The starting design is a nanobody modelled against 4-oxalocrotonate tautomerase from Caulobacteraceae, with its framework and CDR2 lying against target helices and its CDR3 reaching a neighbouring loop.

Target sequence: MPSTLISTRQGWIQDPQALFDAVQSALTESIGTPPQARHLRLAEHPASHFNSGPGESDRYTELQITLFSGRTDEMKQALFAAVKRNLGALGLAEADIKVILIEAPRENWS

Starting binder: DVQLVESGGGLVQAGGSLRLSCAASGFPMRDHGMYWGRQAPGKGREWVSGITRDSSFIAYASSVKGRFTISRDNAKNTLYLQMNNLKPEDTALYYCARPNNRRYDPTLDYWGQGTQVTVSS

Computed backbone of the complex, before any changes:
């Protein structure tokens, strides 16, 4: 079951559940995660504890998705595309979306 | 030129229904995600509902979920919002939008003029 941490700047997200729905739907579509297997967290940082890189706004959003090792490159690319597409429907720009996959072998999970 | 023209607003009693339309021109809507937003008097703009270009993903603000339905007809280049069980708090100027997908810049989003929805108690 993937474990997802979403990090962004405080003050602009009006509905975290819409954000969670967008990411969960992408996981289900791309890597087959059951819709009920939800393990998402939102971390909002005060402006004084947050910065953005070149070309990014103060809505920059980083998704760290920890999952079992062994998904194919095709599944990973589908996940990136689905996340960006779904977050686009919420008004997030591609330049503000970073997805990082953290693979761990099954024996590293409790 | 990109243009978005909303219609279907009006005055309605609480519990009533309205269907909003957004006619898009100057671009093929099938290539873009779209959303509805609203702005109540004296308030900032609020995202209401969004839909991907092929309708594969649809989202709603919690305040309207179960009452509003977004849809699109890409052949007609038109976006819709069916609003049921309307409440006085839904009173706002409703506008459709095509976001700038590359980077966030609110001056680069395309917005319609909006259509007024007024819900009386």

Every structure and outcome here comes from computation, and none from measurement. Residues are numbered sequentially along each chain, without an antibody numbering scheme.

In the binder's framework, W47 rests on target A18 and L90 and hydrogen-bonds to the backbone of A89, while S62 hydrogen-bonds to target D15 and K65 forms a salt bridge with target D21. In CDR2, T52 leans on target R85, S56 hydrogen-bonds to that arginine, and F57 covers target D21, A22, S25 and N86. In CDR3, N101 and R102 pair backbone to backbone with target E94 and A95, respectively. Binder Y104 lies against target S57 and R59 and hydrogen-bonds to the latter.

In which direction does G50Y shift affinity for the target?

Prediction: Downward; affinity likely drops sharply. Binder G50, in CDR2, only grazes target A89, and with tyrosine there the complex cannot be modelled reliably. Glycine has no side chain, so it may allow a close approach that an aromatic ring obstructs.

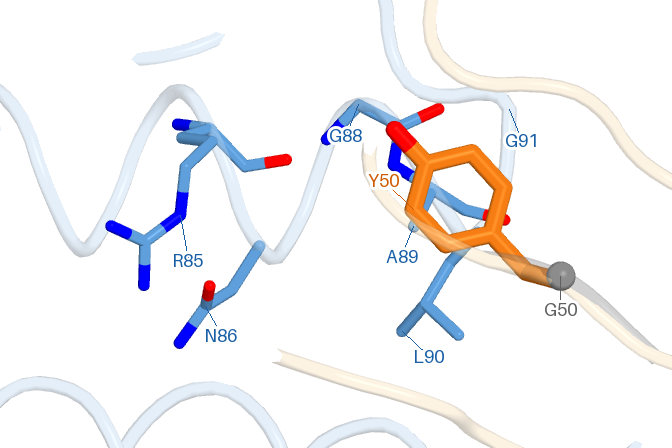
G50Y laid onto the earlier design's pose, with the old residue gray, the new one orange and target residues, including G88, A89 and L90, blue. Each close-up shows one of several predicted models, with close polar atoms joined by dashes; the text counts only contacts that most of the models share.

Is the effect of R103Q on affinity enhancing, neutral or detrimental?

Prediction: Detrimental. Binder R103 brushes target G55, A93 and A95, whereas the glutamine variant has no dependable placement. Such light contacts explain little, though the positive charge may complement nearby target D96.

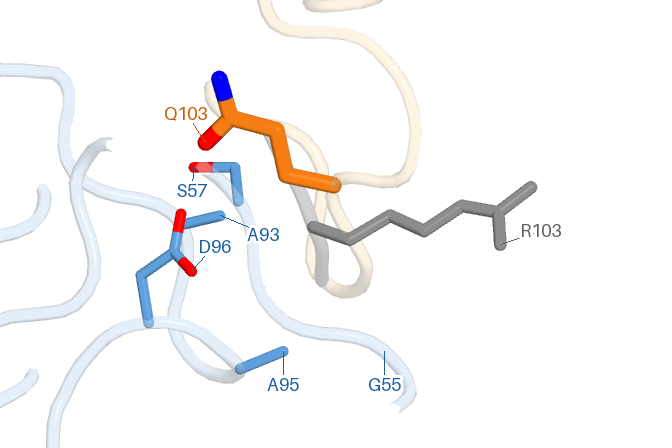
R103Q beside target G55, S57, A93, A95 and D96.

Would F57T be a gain or a loss for binding?

Prediction: A large loss. The binder's phenylalanine spans target D21, A22, S25 and N86, and the threonine variant finds no convincing fit. A short, branched side chain probably cannot cover this broad helical patch.

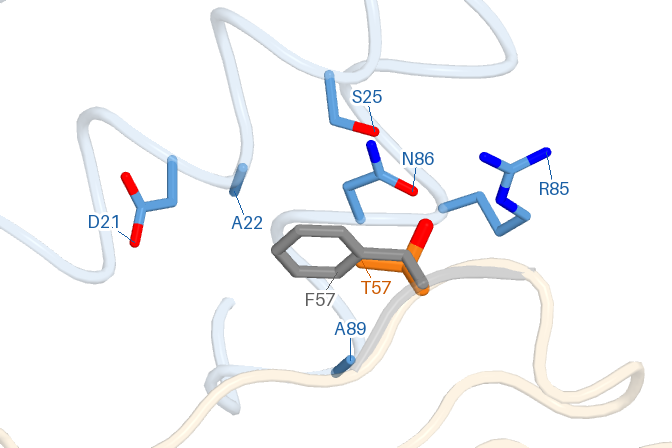
F57T laid onto the earlier pose, near target D21, A22, S25 and N86.

Assume T52S is introduced. Is binding predicted to drop or rise?

Prediction: It drops steeply. Binder T52 sits against target R85, but with serine the binding geometry becomes uncertain. Serine keeps the hydroxyl and lacks the methyl group, suggesting that the nonpolar part of threonine supplies the useful contact.

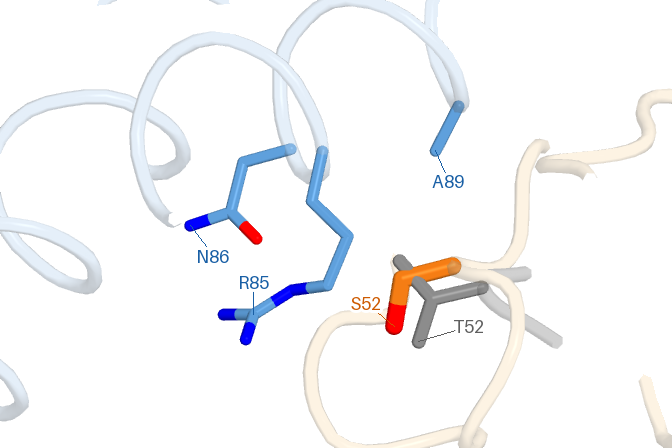
T52S beside target R85, N86 and A89.

Which way does N101D move affinity?

Prediction: Downward, by a wide margin. Binder N101 bonds to target E94 through the backbone, which aspartate could do in principle, yet no reliable complex emerges. The added negative charge may be unwelcome near the acidic target residues E94 and D96.

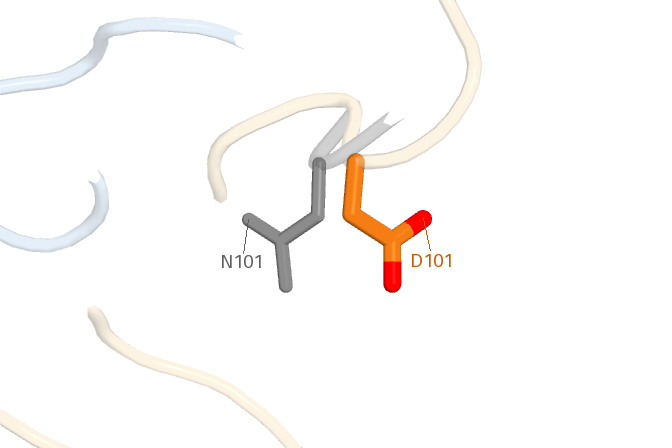
N101D, with no target residue close enough to be drawn.

How would you classify R102N: enhancing, neutral or detrimental?

Prediction: Detrimental. The backbone bond from binder R102 to target A95 disappears, and asparagine makes no lasting contact. Binder N101 also loses its bond to target E94, and Y104 its packing on target R59. A new contact between binder Y35 and target G91 apparently does not make up for the loosened CDR3.

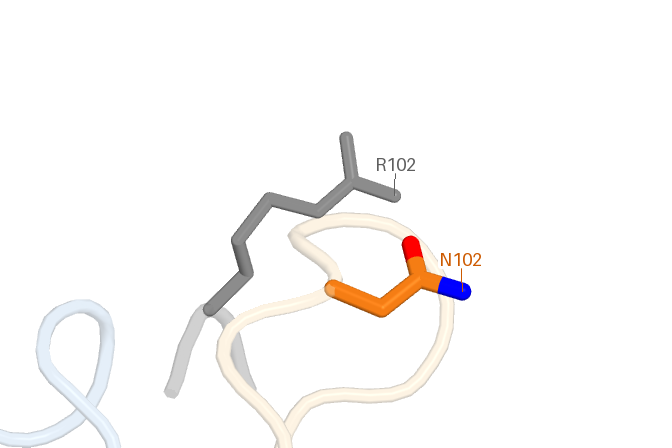
R102N, with no target residue within drawing distance.

Does binding gain or lose from F57H?

Prediction: It loses heavily. Histidine keeps a flat ring where the binder's phenylalanine covers target A22 and its neighbours, but the variant cannot be placed with confidence. Aromaticity alone seems insufficient when the ring is smaller and more polar.

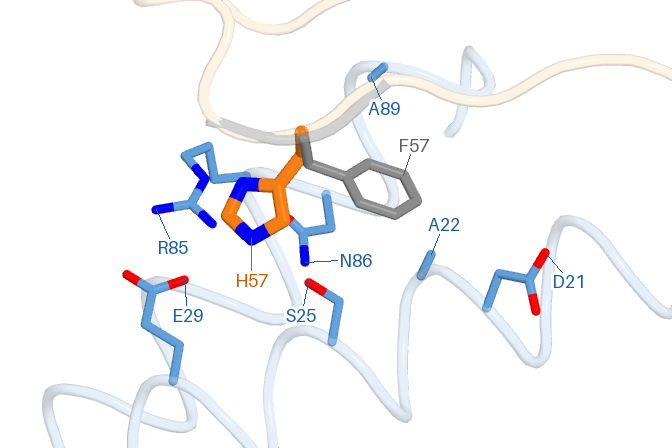
F57H laid onto the earlier pose, near target D21, A22, S25, E29 and N86.

Suppose G50V is made. Is binding expected to rise or fall?

Prediction: It falls a long way. Glycine's light touch on target A89 gives way to an unsettled model. Valine is much smaller than tyrosine and still fares badly, so there seems to be very little room at binder position 50.

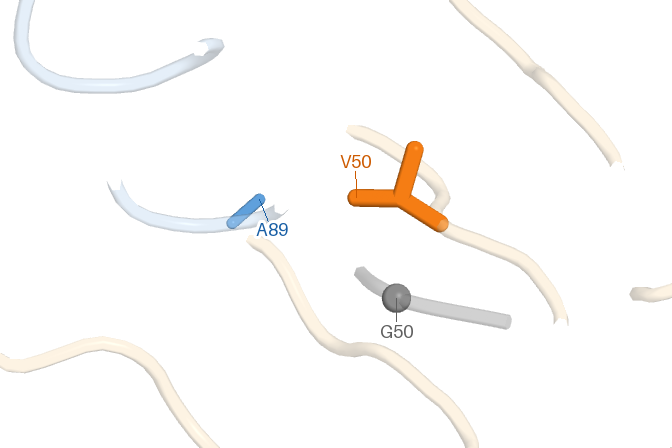
G50V beside target A89.

In which direction does T52I shift affinity?

Prediction: Downward; affinity likely drops greatly. Threonine's packing against target R85 has no trustworthy counterpart in this variant. Isoleucine is branched like threonine but longer, and together with the serine result this suggests a narrow tolerance for size.

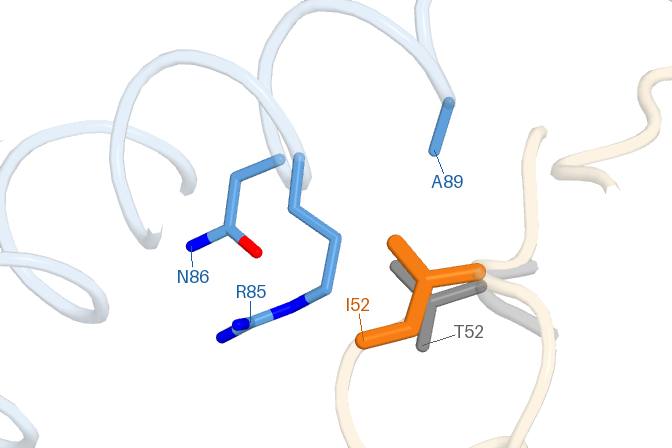
T52I beside target R85, N86 and A89.

Is T52V enhancing, neutral or detrimental to affinity?

Prediction: Enhancing. Binder V52 keeps the packing against target R85, although binder S56 loses its hydrogen bond to that residue. Valine has nearly the shape of threonine, with a methyl replacing the hydroxyl. It plausibly suits the hydrocarbon stretch of the arginine while preserving a fit that serine and isoleucine alter. This becomes the best design so far, and V52 is carried forward.

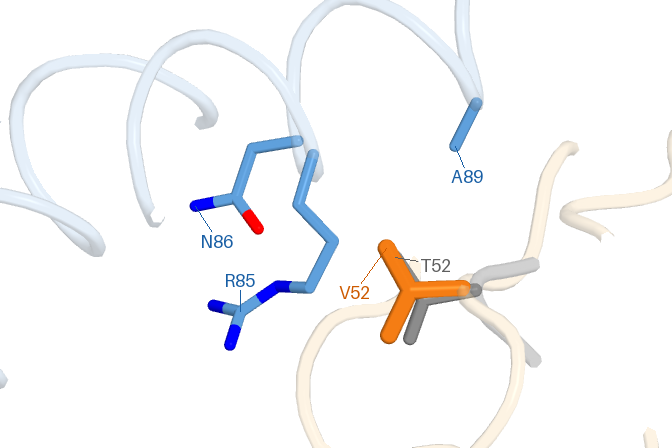
T52V beside target R85, N86 and A89.

Would F57N be a gain or a loss for binding?

Prediction: A severe loss. Asparagine could offer hydrogen bonds to target D21, S25 or N86, but replacing the ring that covers them leaves no credible binding mode. As with threonine and histidine, polarity appears a poor substitute for a broad nonpolar face.

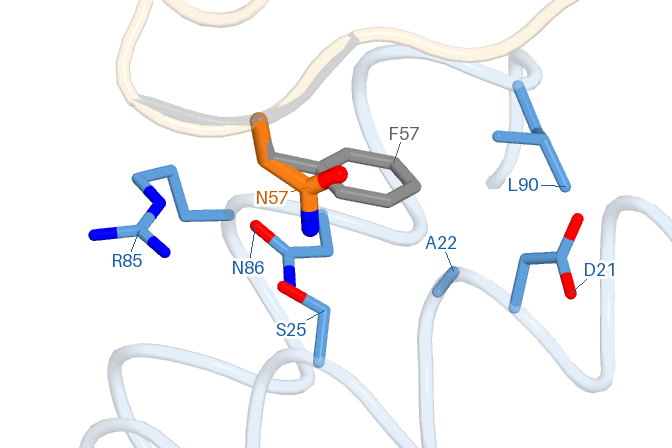
F57N laid onto the earlier pose, near target D21, A22, S25, N86 and L90.

Assume Y35A is introduced. Does predicted binding drop or rise?

Prediction: It drops. Binder Y35, in CDR1, just reaches target A89, and alanine holds no consistent contact. So small a change in contacts hardly explains the result; the tyrosine may also support the binder's neighbouring loops.

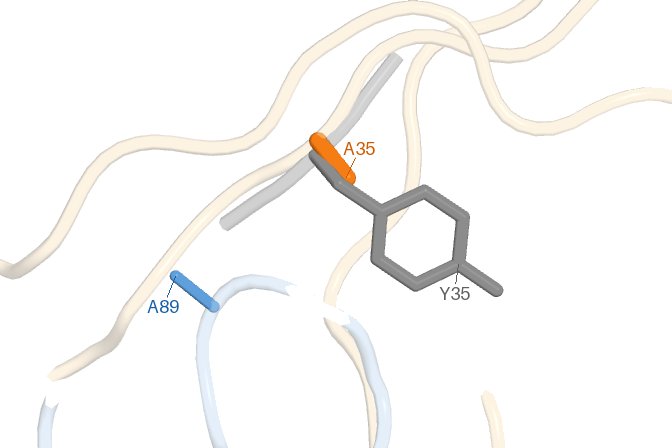
Y35A beside target A89.

Which way does N100I move affinity?

Prediction: Downward; affinity likely drops. Binder N100 skims target A93, and isoleucine settles more fully against it, but binder Y104 loses its hydrogen bond to target R59. The local packing may come at the cost of a more valuable interaction further along CDR3.

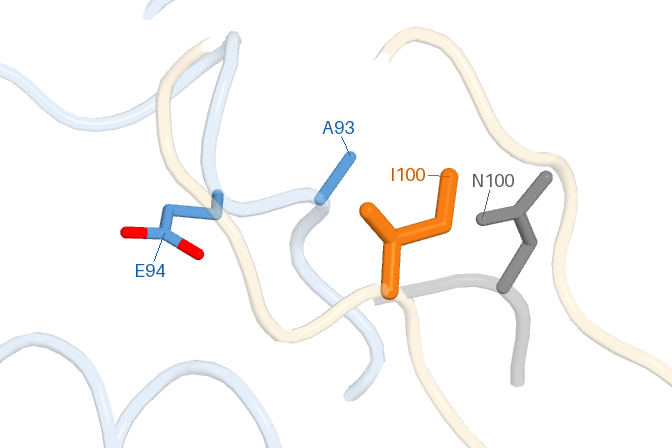
N100I beside target A93 and E94.

How would you classify S56F: enhancing, neutral or detrimental?

Prediction: Strongly detrimental. In the best design so far, binder S56 has only a glancing contact with target R85, and with phenylalanine the binder's placement is unresolved. The ring may crowd the arginine or disturb the CDR2 turn, so a lightly used position is not necessarily free space.

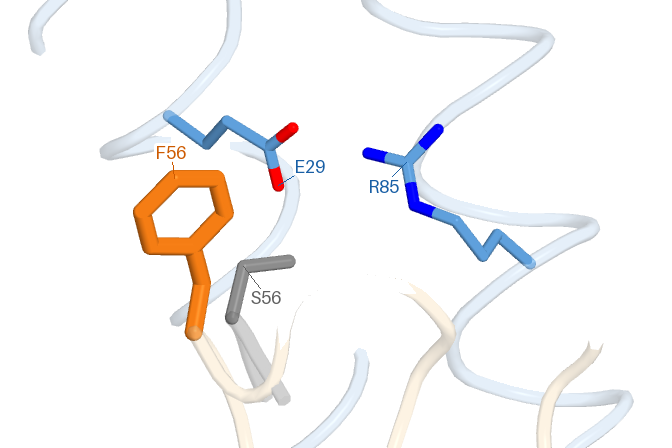
S56F beside target E29 and R85.

Does binding gain or lose from N101W?

Prediction: It loses greatly. Tryptophan retains the backbone bond to target E94 and adds packing on that residue, while binder Y35 meets target G91. However, binder R102 loses its backbone bond to target A95. Accommodating the bulky ring may pull the loop out of alignment.

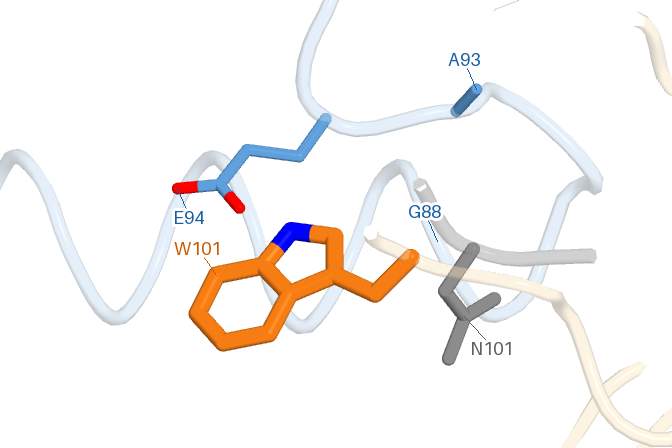
N101W beside target G88, A93 and E94.

Suppose Y104L is made. Is binding expected to rise or fall?

Prediction: It falls sharply. Leucine lies against target G55, giving up tyrosine's packing on target S57 and R59 and its hydrogen bond to R59. Binder P106 now meets target R59 and binder Y35 meets target G91, but both CDR3 backbone bonds, to target E94 and A95, vanish. The tyrosine appears to position the whole loop.

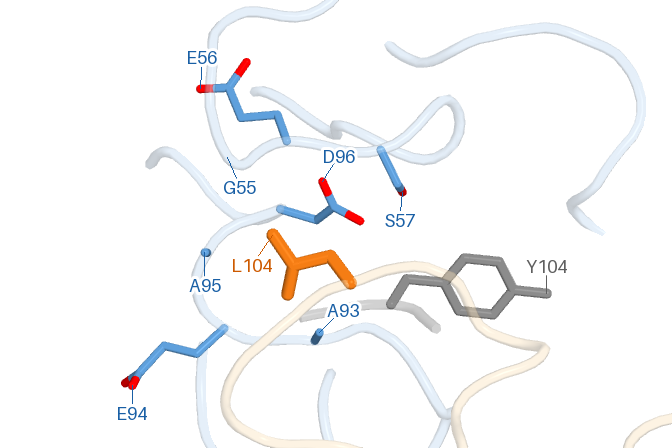
Y104L among target G55, E56, S57 and A93 through D96.

In which direction does G33N shift affinity?

Prediction: Upward; affinity likely rises. Binder G33, in CDR1, has no persistent target contact, whereas asparagine lightly meets target G88 and A89. Binder V52 and F57 both gain packing on target A89, and F57 leaves target D21 and S25. The benefit may be indirect, with nonpolar side chains gathering around the alanine's methyl group. N33 joins V52 in the best design so far.

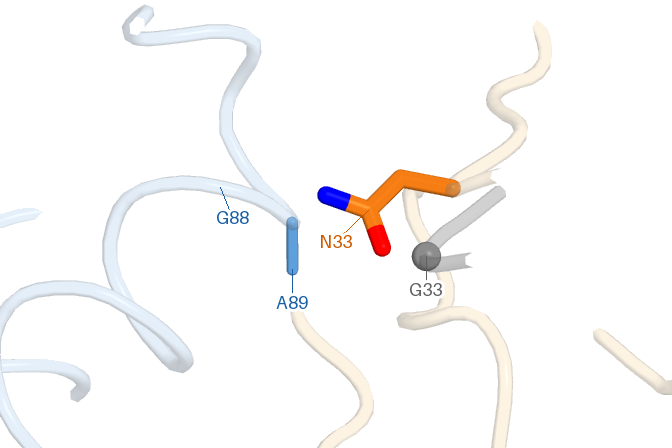
G33N beside target G88 and A89.

Is the effect of Y104M enhancing, neutral or detrimental?

Prediction: Detrimental. Methionine only brushes target S57 and R59, and the hydrogen bond to R59 is gone. Binder F57 regains target S25, but the backbone bonds to target E94 and A95 are again lost. Like leucine, methionine lacks both the ring and the hydroxyl, so these variants cannot tell us which matters more.

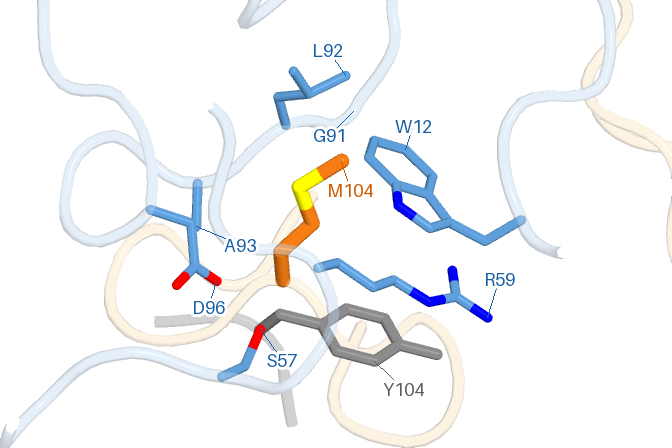
Y104M among target residues including S57, R59, A93 and D96.

The best design overall carries G33N and T52V. It is predicted to bind far better than the starting design, and its interface is modelled with confidence.

Final binder: DVQLVESGGGLVQAGGSLRLSCAASGFPMRDHNMYWGRQAPGKGREWVSGIVRDSSFIAYASSVKGRFTISRDNAKNTLYLQMNNLKPEDTALYYCARPNNRRYDPTLDYWGQGTQVTVSS

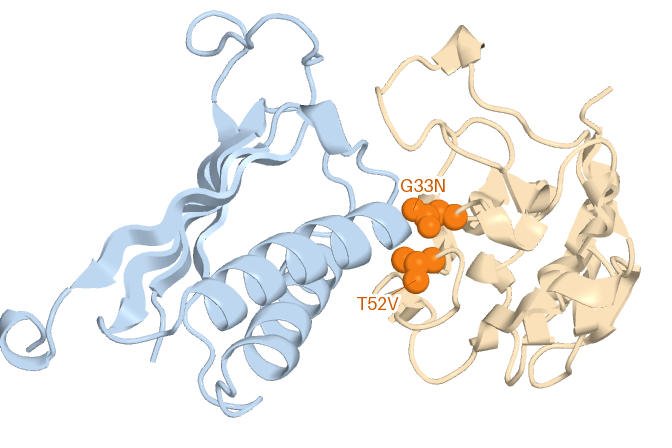
The final complex, with the target pale blue, the binder pale orange and the side chains introduced by G33N and T52V as orange spheres.

The predictions favor a binder that fits closely around target R85 to A89. At binder position 52 they prefer valine, nonpolar and about the size of threonine, over smaller serine or longer isoleucine. At position 57 they prefer phenylalanine, lying on target A22, N86 and A89, over each smaller, more polar replacement tried. Nearby, they favor asparagine at binder position 33, tyrosine at 35, glycine at 50 and a small serine at 56.

In CDR3, they favor keeping N101 and R102 paired with the backbone of target E94 and A95, and Y104 against target S57 and R59, with N100 and R103 unchanged. The framework also takes part in the final model: binder R45 and W47 bond through their backbones to target Q14, W47 engages target A18, A89 and L90, S62 bonds to target D15, and K65 pairs with target D21. No variant tests those framework positions.

The changes to avoid, according to the predictions, are added bulk at binder positions 50 and 56, a negative charge or large ring at 101, and new packing that costs CDR3 its hydrogen bonds to the target.